# Tuning a nanobody against a bacterial AAA ATPase

Our target is a bacterial AAA-family ATPase, possibly a single domain of it: MVEDVYMDEKIEKYIIDIIFATREPAEYNLQKLQNLIAYGGSPRASISLAKAARAYAFIRRRGYVIPEDVRAVCHDVLRHRIGLTYEAEAENITSEEIITDILNNVIVP

Our starting binder is a nanobody: QVQLQESGGGLVQAGGSLRLSCAASAALSENSIMGWYRQAPGKERAAAAAATYDGITVAADSVKGRFTISRDNAKNTVYLQMNSLKPEDTAVYYCAAPVSSGGLDLYWGQGTQVTVSS

In silico complex, binder last:
């Protein structure tokens, strides 16, 4: 039987903080994103990010998730789960840039 | 004990494609992860891609956009679709899955050789 990869509560909170930053960026000192995100990640996005991070830790031969695993998969998981405003498109701002800003401003545990 | 059997390797020209398959000898749990590693001559075995039972996939940066992992749970099989192959992709490709008793141990297949000619 295959064992699941361990995820500490601090990593779970980190994932939740990332998802909430897509929804309420002002609470993460990202006020500039308020007009660029039309909709943020849902609770489903946090589940998907956690699963992806566990899979990444696994292929790195670890039985536990570290913050770097979450960061490594974050773009792949979130690019399809956040929506951009017309203002973002008019300024040629991509979802990748928004995700990078979030990763740079959410406290890493 | 789960046994893993790779197939689909071979010789291909640069820019070409191959599809690798890996069949597991027994049904895997809903928590199972399966993945692909590769080992180029003189190099350590490195991760390429992995898939969860419910279809979430990850890939190493070196192969993103070119390699796609997929999984057929009814057949206990994982696939690696390799496109836009480069000579640097020449390696033995190994299927892997974690041991059911835990820890960092993996079941490994015997490997399948992929050779990309220029």
């Amino acid at each position: 039987m295959v064992e699941d990869v361990y995820m500490d509560e601090k990593i779970e909170k980190y994932i939740i903080d990332i998802i909430f930053a897509t929804r309420e960026p002002a609470e993460y000192n990202l006020q500039k994103l308020q007009n660029l995100i039309a909709y943020g990640g849902s609770p489903r996005a946090s589940i998907s990010l956690a699963k992806a991070a566990r899979a990444y830790a696994f292929i790195r031969r670890r039985g536990y998730v570290i913050p770097e695993d979450v960061r490594a998969v974050c773009h792949d998981v979130l690019r399809h789960r956040i929506g951009l405003t017309y203002e973002a498109e008019a300024e040629n701002i991509t979802s990748e840039e928004i995700i990078t800003d979030i990763l740079n401003n959410v406290i890493v545990p | 004990q789960v046994q893993l059997q790779e197939s689909g390797g071979g010789l291909v020209q640069a820019g070409g494609s191959l599809r690798l398959s890996c069949a597991a000898s027994a049904a895997l749990s809903e928590n199972s992860i399966m993945g692909w590693y590769r080992q180029a001559p003189g190099k350590e075995r490195a991760a390429a891609a992995a898939a969860t039972y419910d279809g979430i996939t990850v890939a190493a940066d070196s192969v993103k956009g070119r390699f796609t992992i997929s999984r057929d749970n009814a057949k206990n099989t994982v696939y690696l679709q390799m496109n836009s192959l480069k000579p640097e992709d020449t390696a033995v490709y190994y299927c892997a899955a974690p041991v059911s008793s835990g820890g960092l141990d993996l079941y490994w297949g015997q490997g399948t050789q992929v050779t990309v000619s220029s």

The site combines the target's N-terminal residues, Met1 to Val5, a helical face from Ser48 to Ile59, the loop from Arg61 to Tyr64, and Val73. Numbering runs sequentially along each chain, without an antibody scheme.

Nothing here is measured: the structures are computed, and changes in binding reflect how a model rates each variant's interface. Each round mutates the best binder so far, the parent. At the outset, the model cannot confidently place the nanobody on the target.

## 1. Ser29Arg, Ala59Val and Pro98Val

We begin with Ser29Arg in CDR1, Ala59Val in CDR2 and Pro98Val in CDR3, whose original contacts are unknown. The variant is predicted to bind more weakly. It also lacks a reliable pose, so contacts cannot tell us why.

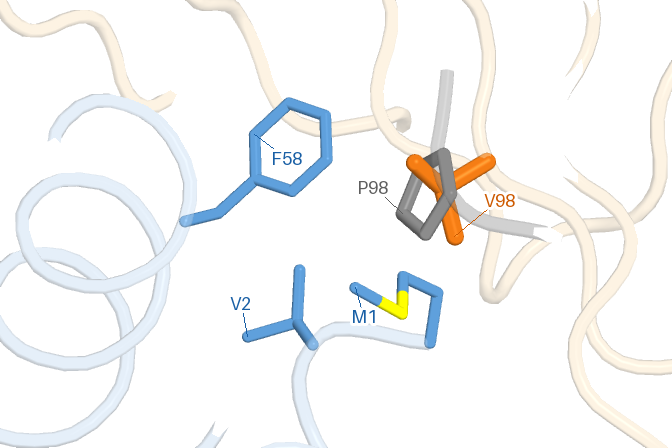
Pro98Val near target Met1, Val2 and Phe58, with the old side chain gray, the new one orange and target residues blue. Each close-up shows one of several predicted models, with close polar atoms joined by dashes; only those that persist from model to model count as bonds in the text.

## 2. Ser101Gly and Leu104Asp

From the same unplaced parent, Ser101Gly removes a CDR3 side chain and Leu104Asp makes another acidic. Predicted affinity falls. The placement stays uncertain, and we keep the starting design.

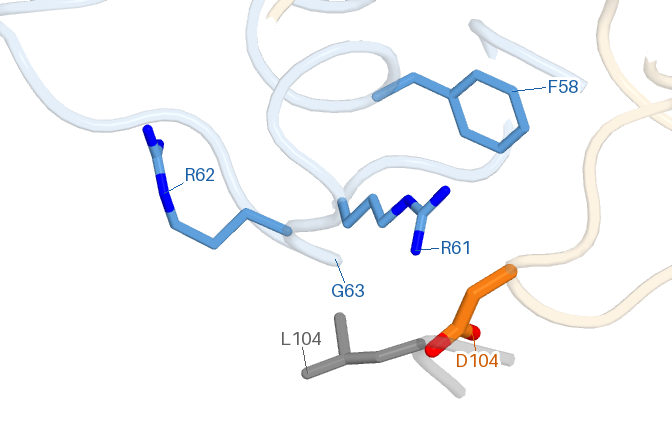
Leu104Asp beside target Phe58, Arg61, Arg62 and Gly63.

## 3. Met34Phe, Ser100Gly and Leu106His

Met34Phe puts a ring in CDR1, while Ser100Gly and Leu106His alter CDR3, again with no known contacts. This is a poorer predicted binder, and no dependable pose emerges to explain it.

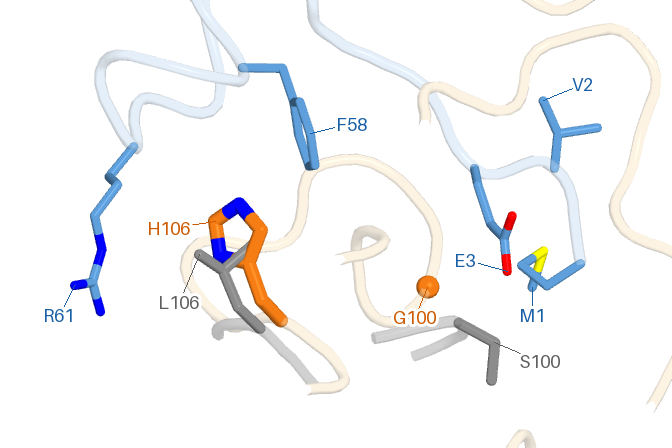
Leu106His and Ser100Gly with target Met1, Val2, Glu3, Phe58 and Arg61.

## 4. Ala97Arg, Leu104Asp and Asp105Lys

Ala97Arg, Leu104Asp and Asp105Lys rearrange the charges in CDR3 of the still unplaced nanobody. The variant is predicted to bind more tightly and becomes the parent.

Now we have a pose. Binder Arg97 grazes target Phe58, Asp104 brushes target Arg61, and Lys105 makes no lasting contact. An acid plausibly suits this arginine-bearing loop, but Leu104Asp was also in round 2's weaker variant, so we cannot credit it alone.

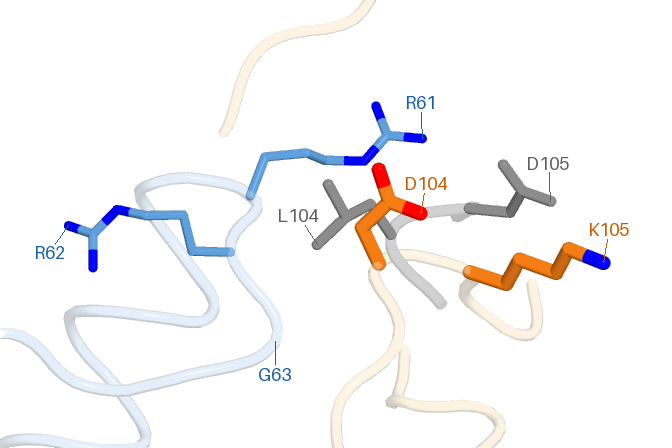
Leu104Asp and Asp105Lys near target Arg61, Arg62 and Gly63.

## 5. Asp54Asn

In CDR2, Asp54 forms a salt bridge with target Lys51; Asp54Asn keeps its shape but removes its charge. Predicted affinity falls sharply, and the pose becomes unreliable. With so little else changed, the charge pair is probably an anchor.

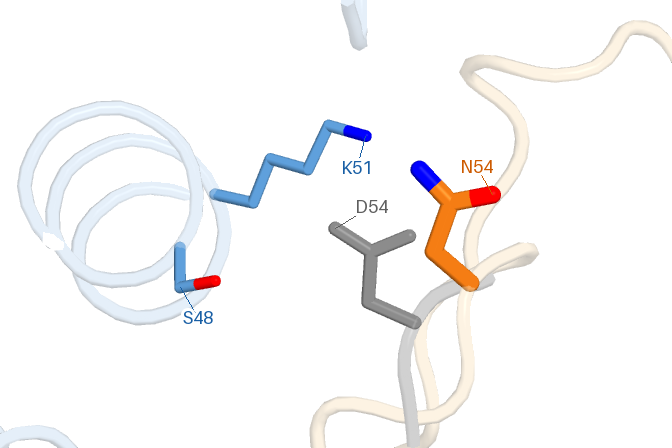
Asp54Asn next to target Ser48 and Lys51.

## 6. Glu30Ser

Glu30Ser shortens and neutralizes a CDR1 residue that only skims target Lys51. The mutation is predicted to impair binding severely, leaving no clear placement. So light a contact hardly explains that, though attraction between opposite charges may act without close packing.

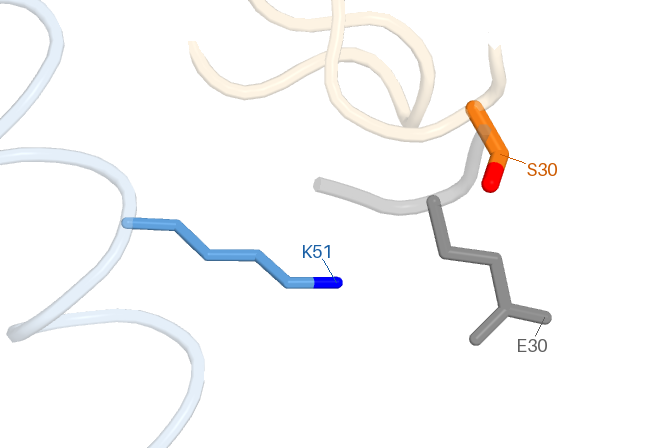
Glu30Ser with target Lys51.

## 7. Ser100Pro

Back in CDR3, Ser100Pro replaces a serine that lightly touches target Asp4. The variant outperforms its parent in silico, and we carry it forward. Proline makes the same faint contact, so the benefit may come from stiffening the loop in a useful shape.

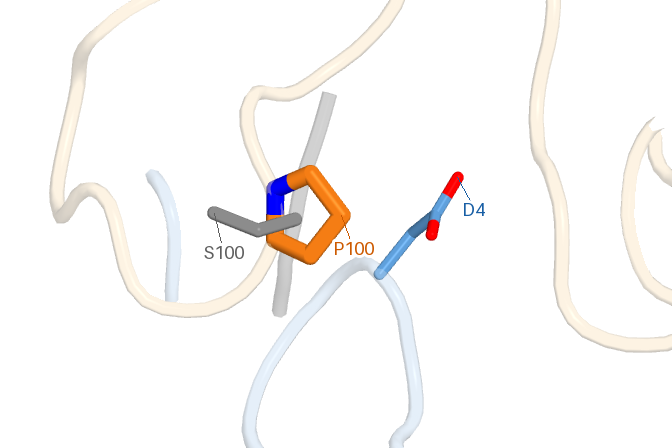
Ser100Pro beside target Asp4.

## 8. Ser101Gly

Next door, Ser101Gly removes a side chain that grazes target Val2. Predicted affinity is essentially unchanged, and the parent stays. Glycine brushes target Val2 and Glu3, suggesting that the serine side chain contributes little.

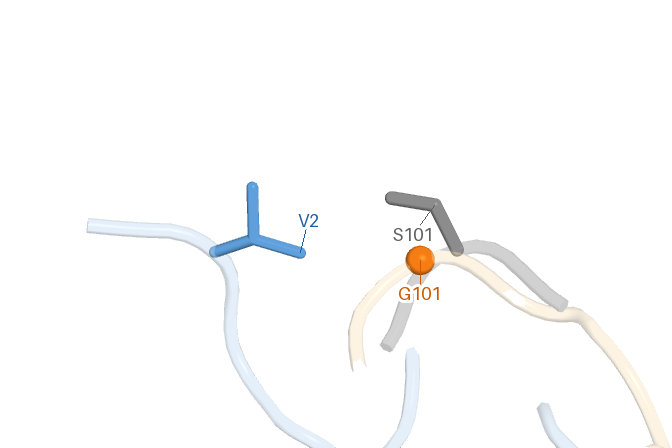
Ser101Gly near target Val2.

## 9. Gly35Phe and Asp104Gly

Gly35Phe adds a ring in CDR1, where glycine just reaches target Phe58. Asp104Gly removes the CDR3 acid lying lightly against target Arg61, Arg62 and Gly63. The result is a far poorer predicted binder with no settled pose. Crowding, lost charge attraction or both could be responsible.

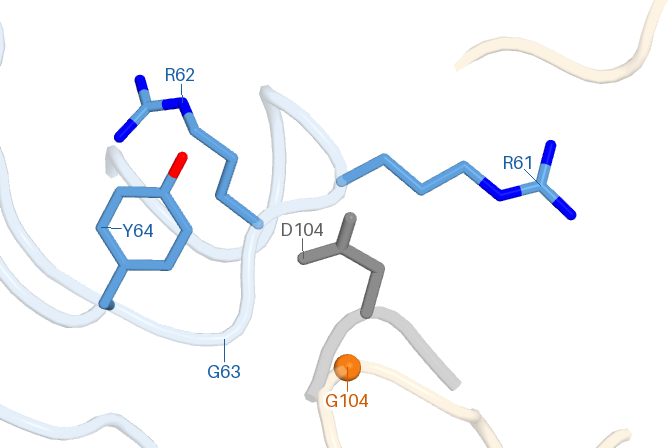
Asp104Gly, laid onto the parent's pose, with target Arg61, Arg62, Gly63 and Tyr64.

## 10. Ile33Tyr and Asp54Thr

Ile33Tyr enlarges a CDR1 residue that rests against target Arg54 and Phe58 and makes a backbone hydrogen bond with target Asp4. Asp54Thr replaces the binder's salt-bridge partner for target Lys51. Together they are predicted to impair binding greatly, and the pose dissolves. After round 5, the missing charge could suffice, so tyrosine's effect remains unknown.

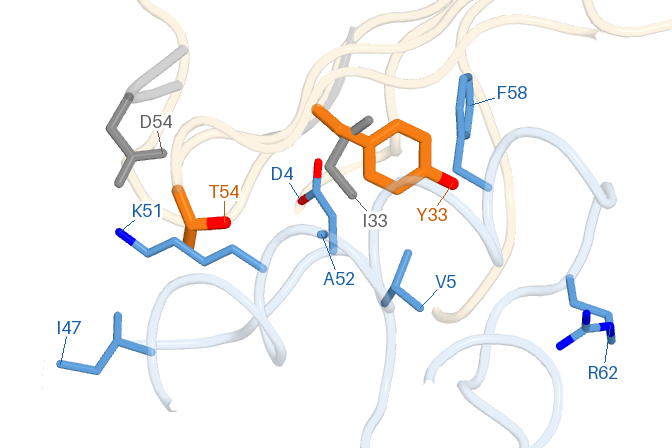
Ile33Tyr and Asp54Thr, laid onto the parent's pose, with target residues including Asp4, Lys51 and Phe58.

## 11. Val58Ile, Pro100Ile and Leu106Arg

Val58Ile enlarges a CDR2 residue lying against target Ala55 and Ile59. In CDR3, Pro100Ile replaces the proline near target Asp4, and Leu106Arg puts a charge where leucine meets target Phe58 and Arg61.

The variant underperforms badly in silico and cannot be placed reliably. Arginine facing arginine may repel, but the lost proline and extra CDR2 bulk are also suspects.

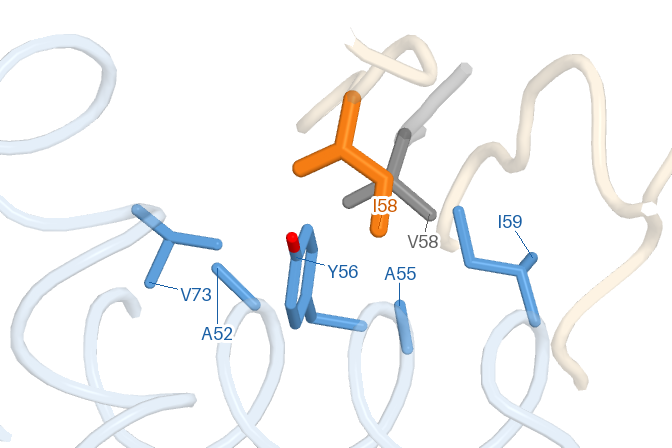
Val58Ile among target Ala52, Ala55, Tyr56, Ile59 and Val73.

## 12. Gly35Leu, Ala50Tyr and Leu106Val

Gly35Leu, Ala50Tyr and Leu106Val, one per CDR, all surround target Phe58. The glycine grazes it, the alanine sits against it, and the leucine contacts both it and target Arg61. Predicted affinity drops steeply, with no trustworthy pose. The two larger residues may crowd the ring, while valine may fall short of it.

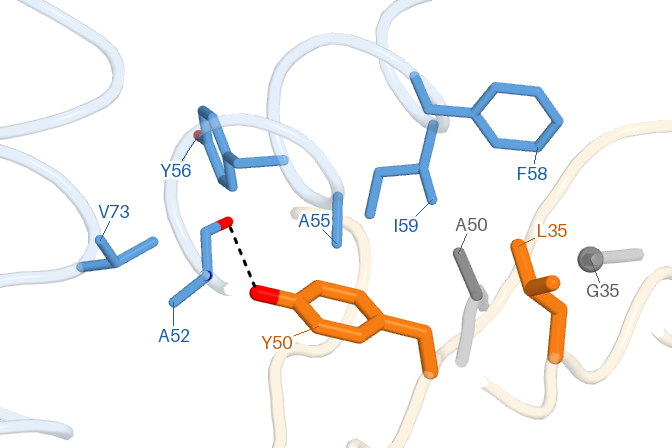
Ala50Tyr and Gly35Leu with target residues including Ala55, Phe58 and Ile59.

## 13. Asn31Tyr, Ile56Tyr and Ala59Trp

Three aromatics come next. Asn31Tyr changes a CDR1 contact with target Met1 and Glu3. In CDR2, Ile56Tyr replaces a residue nestled against target Ser48, Lys51 and Ala52, and Ala59Trp one that skims target Ile59.

This variant is predicted to bind much more weakly, and its placement is uncertain. At least one ring may be too large, though we cannot say which.

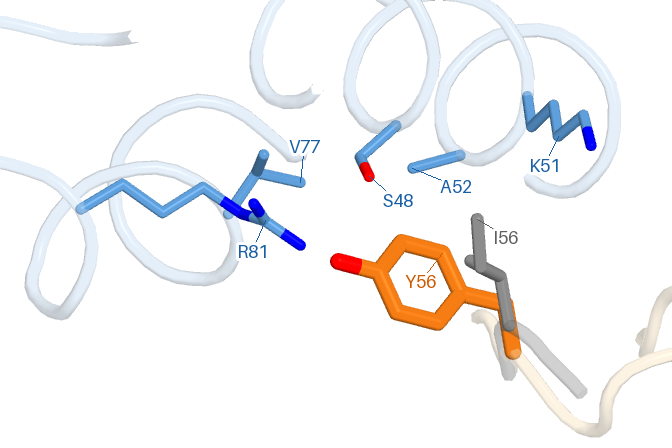
Ile56Tyr, laid onto the parent's pose, with target residues including Ser48, Lys51 and Ala52.

## 14. Ala59Ser and Leu106Ile

Ala59Ser adds a hydroxyl at the binder's glancing contact with target Ile59. Leu106Ile shifts the branching of the side chain against target Phe58 and Arg61. Predicted affinity rises, making this the new parent.

Both positions keep their partners, and binder Ile33 now also packs against target Ala55. The interface may have settled more snugly, through either mutation or both.

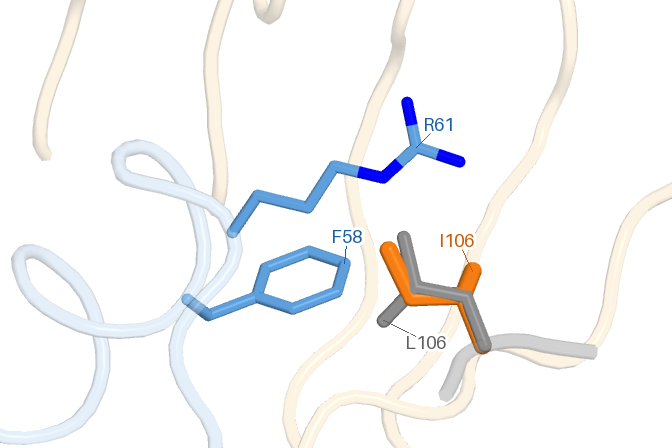
Leu106Ile against target Phe58 and Arg61.

## 15. Gly35Ala, Ile56Val and Pro98Thr

Gly35Ala adds a methyl beside target Phe58, and Ile56Val removes one from the contact with target Ser48, Lys51 and Ala52. Pro98Thr replaces a CDR3 proline resting on target Asp4, Val5 and Phe58.

We get a much poorer predicted binder, without a credible pose. Every variant altering binder Gly35, Ile56 or Pro98 has fared worse, which suggests a close fit, but none changes them singly.

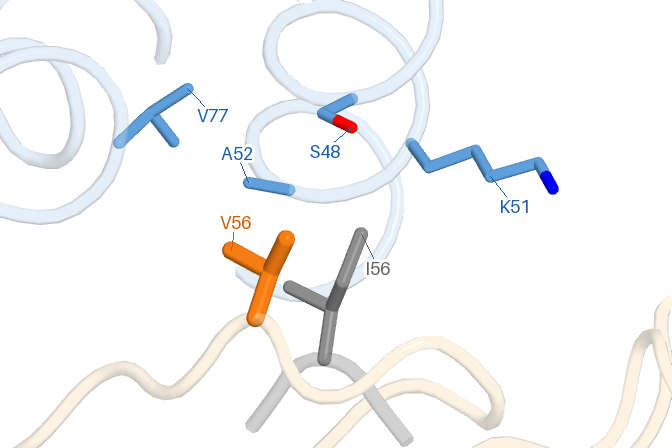
Ile56Val near target Ser48, Lys51, Ala52 and Val77.

## 16. Ser101Gly

Ser101Gly returns on the current parent, where the serine grazes target Glu3. The two perform about equally in silico, so we keep serine. Glycine again brushes target Val2 and Glu3, consistent with a peripheral position.

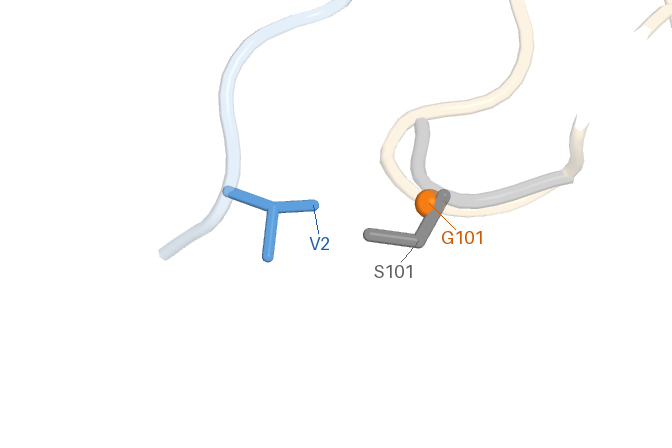
Ser101Gly beside target Val2.

## 17. Val58Gly

Val58Gly strips the side chain from a CDR2 residue packed against target Ala55, Tyr56 and Ile59. The variant is predicted to bind far more weakly and loses its defined pose. Glycine probably leaves this hydrophobic patch uncovered, and may also loosen the backbone.

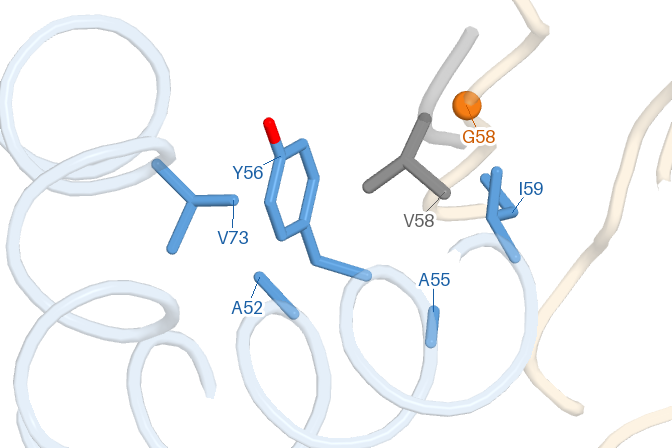
Val58Gly with target Ala52, Ala55, Tyr56, Ile59 and Val73.

## What this target wants

The best design comes from round 14 and carries Ala59Ser, Ala97Arg, Ser100Pro, Leu104Asp, Asp105Lys and Leu106Ile: QVQLQESGGGLVQAGGSLRLSCAASAALSENSIMGWYRQAPGKERAAAAAATYDGITVSADSVKGRFTISRDNAKNTVYLQMNSLKPEDTAVYYCARPVPSGGDKIYWGQGTQVTVSS

It is a far better predicted binder than the start, although its modelled interface is only moderately confident.

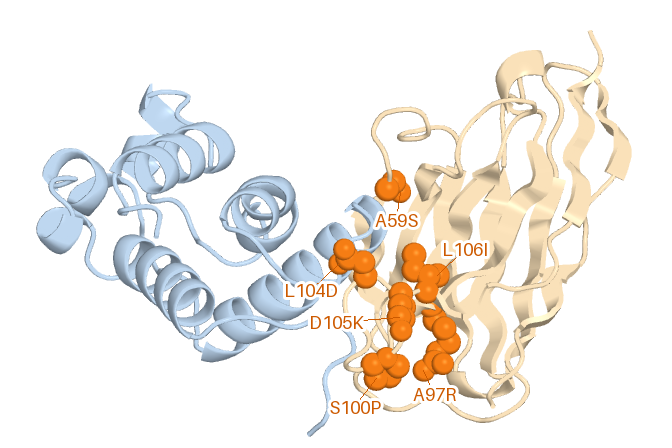
The final complex, with the target pale blue, the binder pale orange and side chains that differ from the start as orange spheres.

The predictions favor a close, largely hydrophobic fit around target Phe58, supplied by binder Ile33, Ala50, Pro98, Ile106 and framework Tyr37, which also hydrogen-bonds to that residue's backbone. Along the target helix, they favor branched aliphatic side chains at binder positions 56 and 58, with the clearest evidence for Val58.

They also favor acids facing the target's basic groups. Binder Asp54 and Glu30, near target Lys51, each matter individually. Binder Asp104 hydrogen-bonds to the backbone of target Gly63, close to target Arg61, which binder Ile106 and Trp108 pack against. At the target's N-terminus, binder Asn31 and Ile33 make contact, position 100 prefers proline, and position 101 accepts serine or glycine.

Above all, the predictions argue against neutralizing the acids near target Lys51 or stripping binder Val58. More tentatively, since those mutations came in groups, they discourage added bulk at binder positions 35, 50 and 56, replacing Pro98, and a positive charge at 106.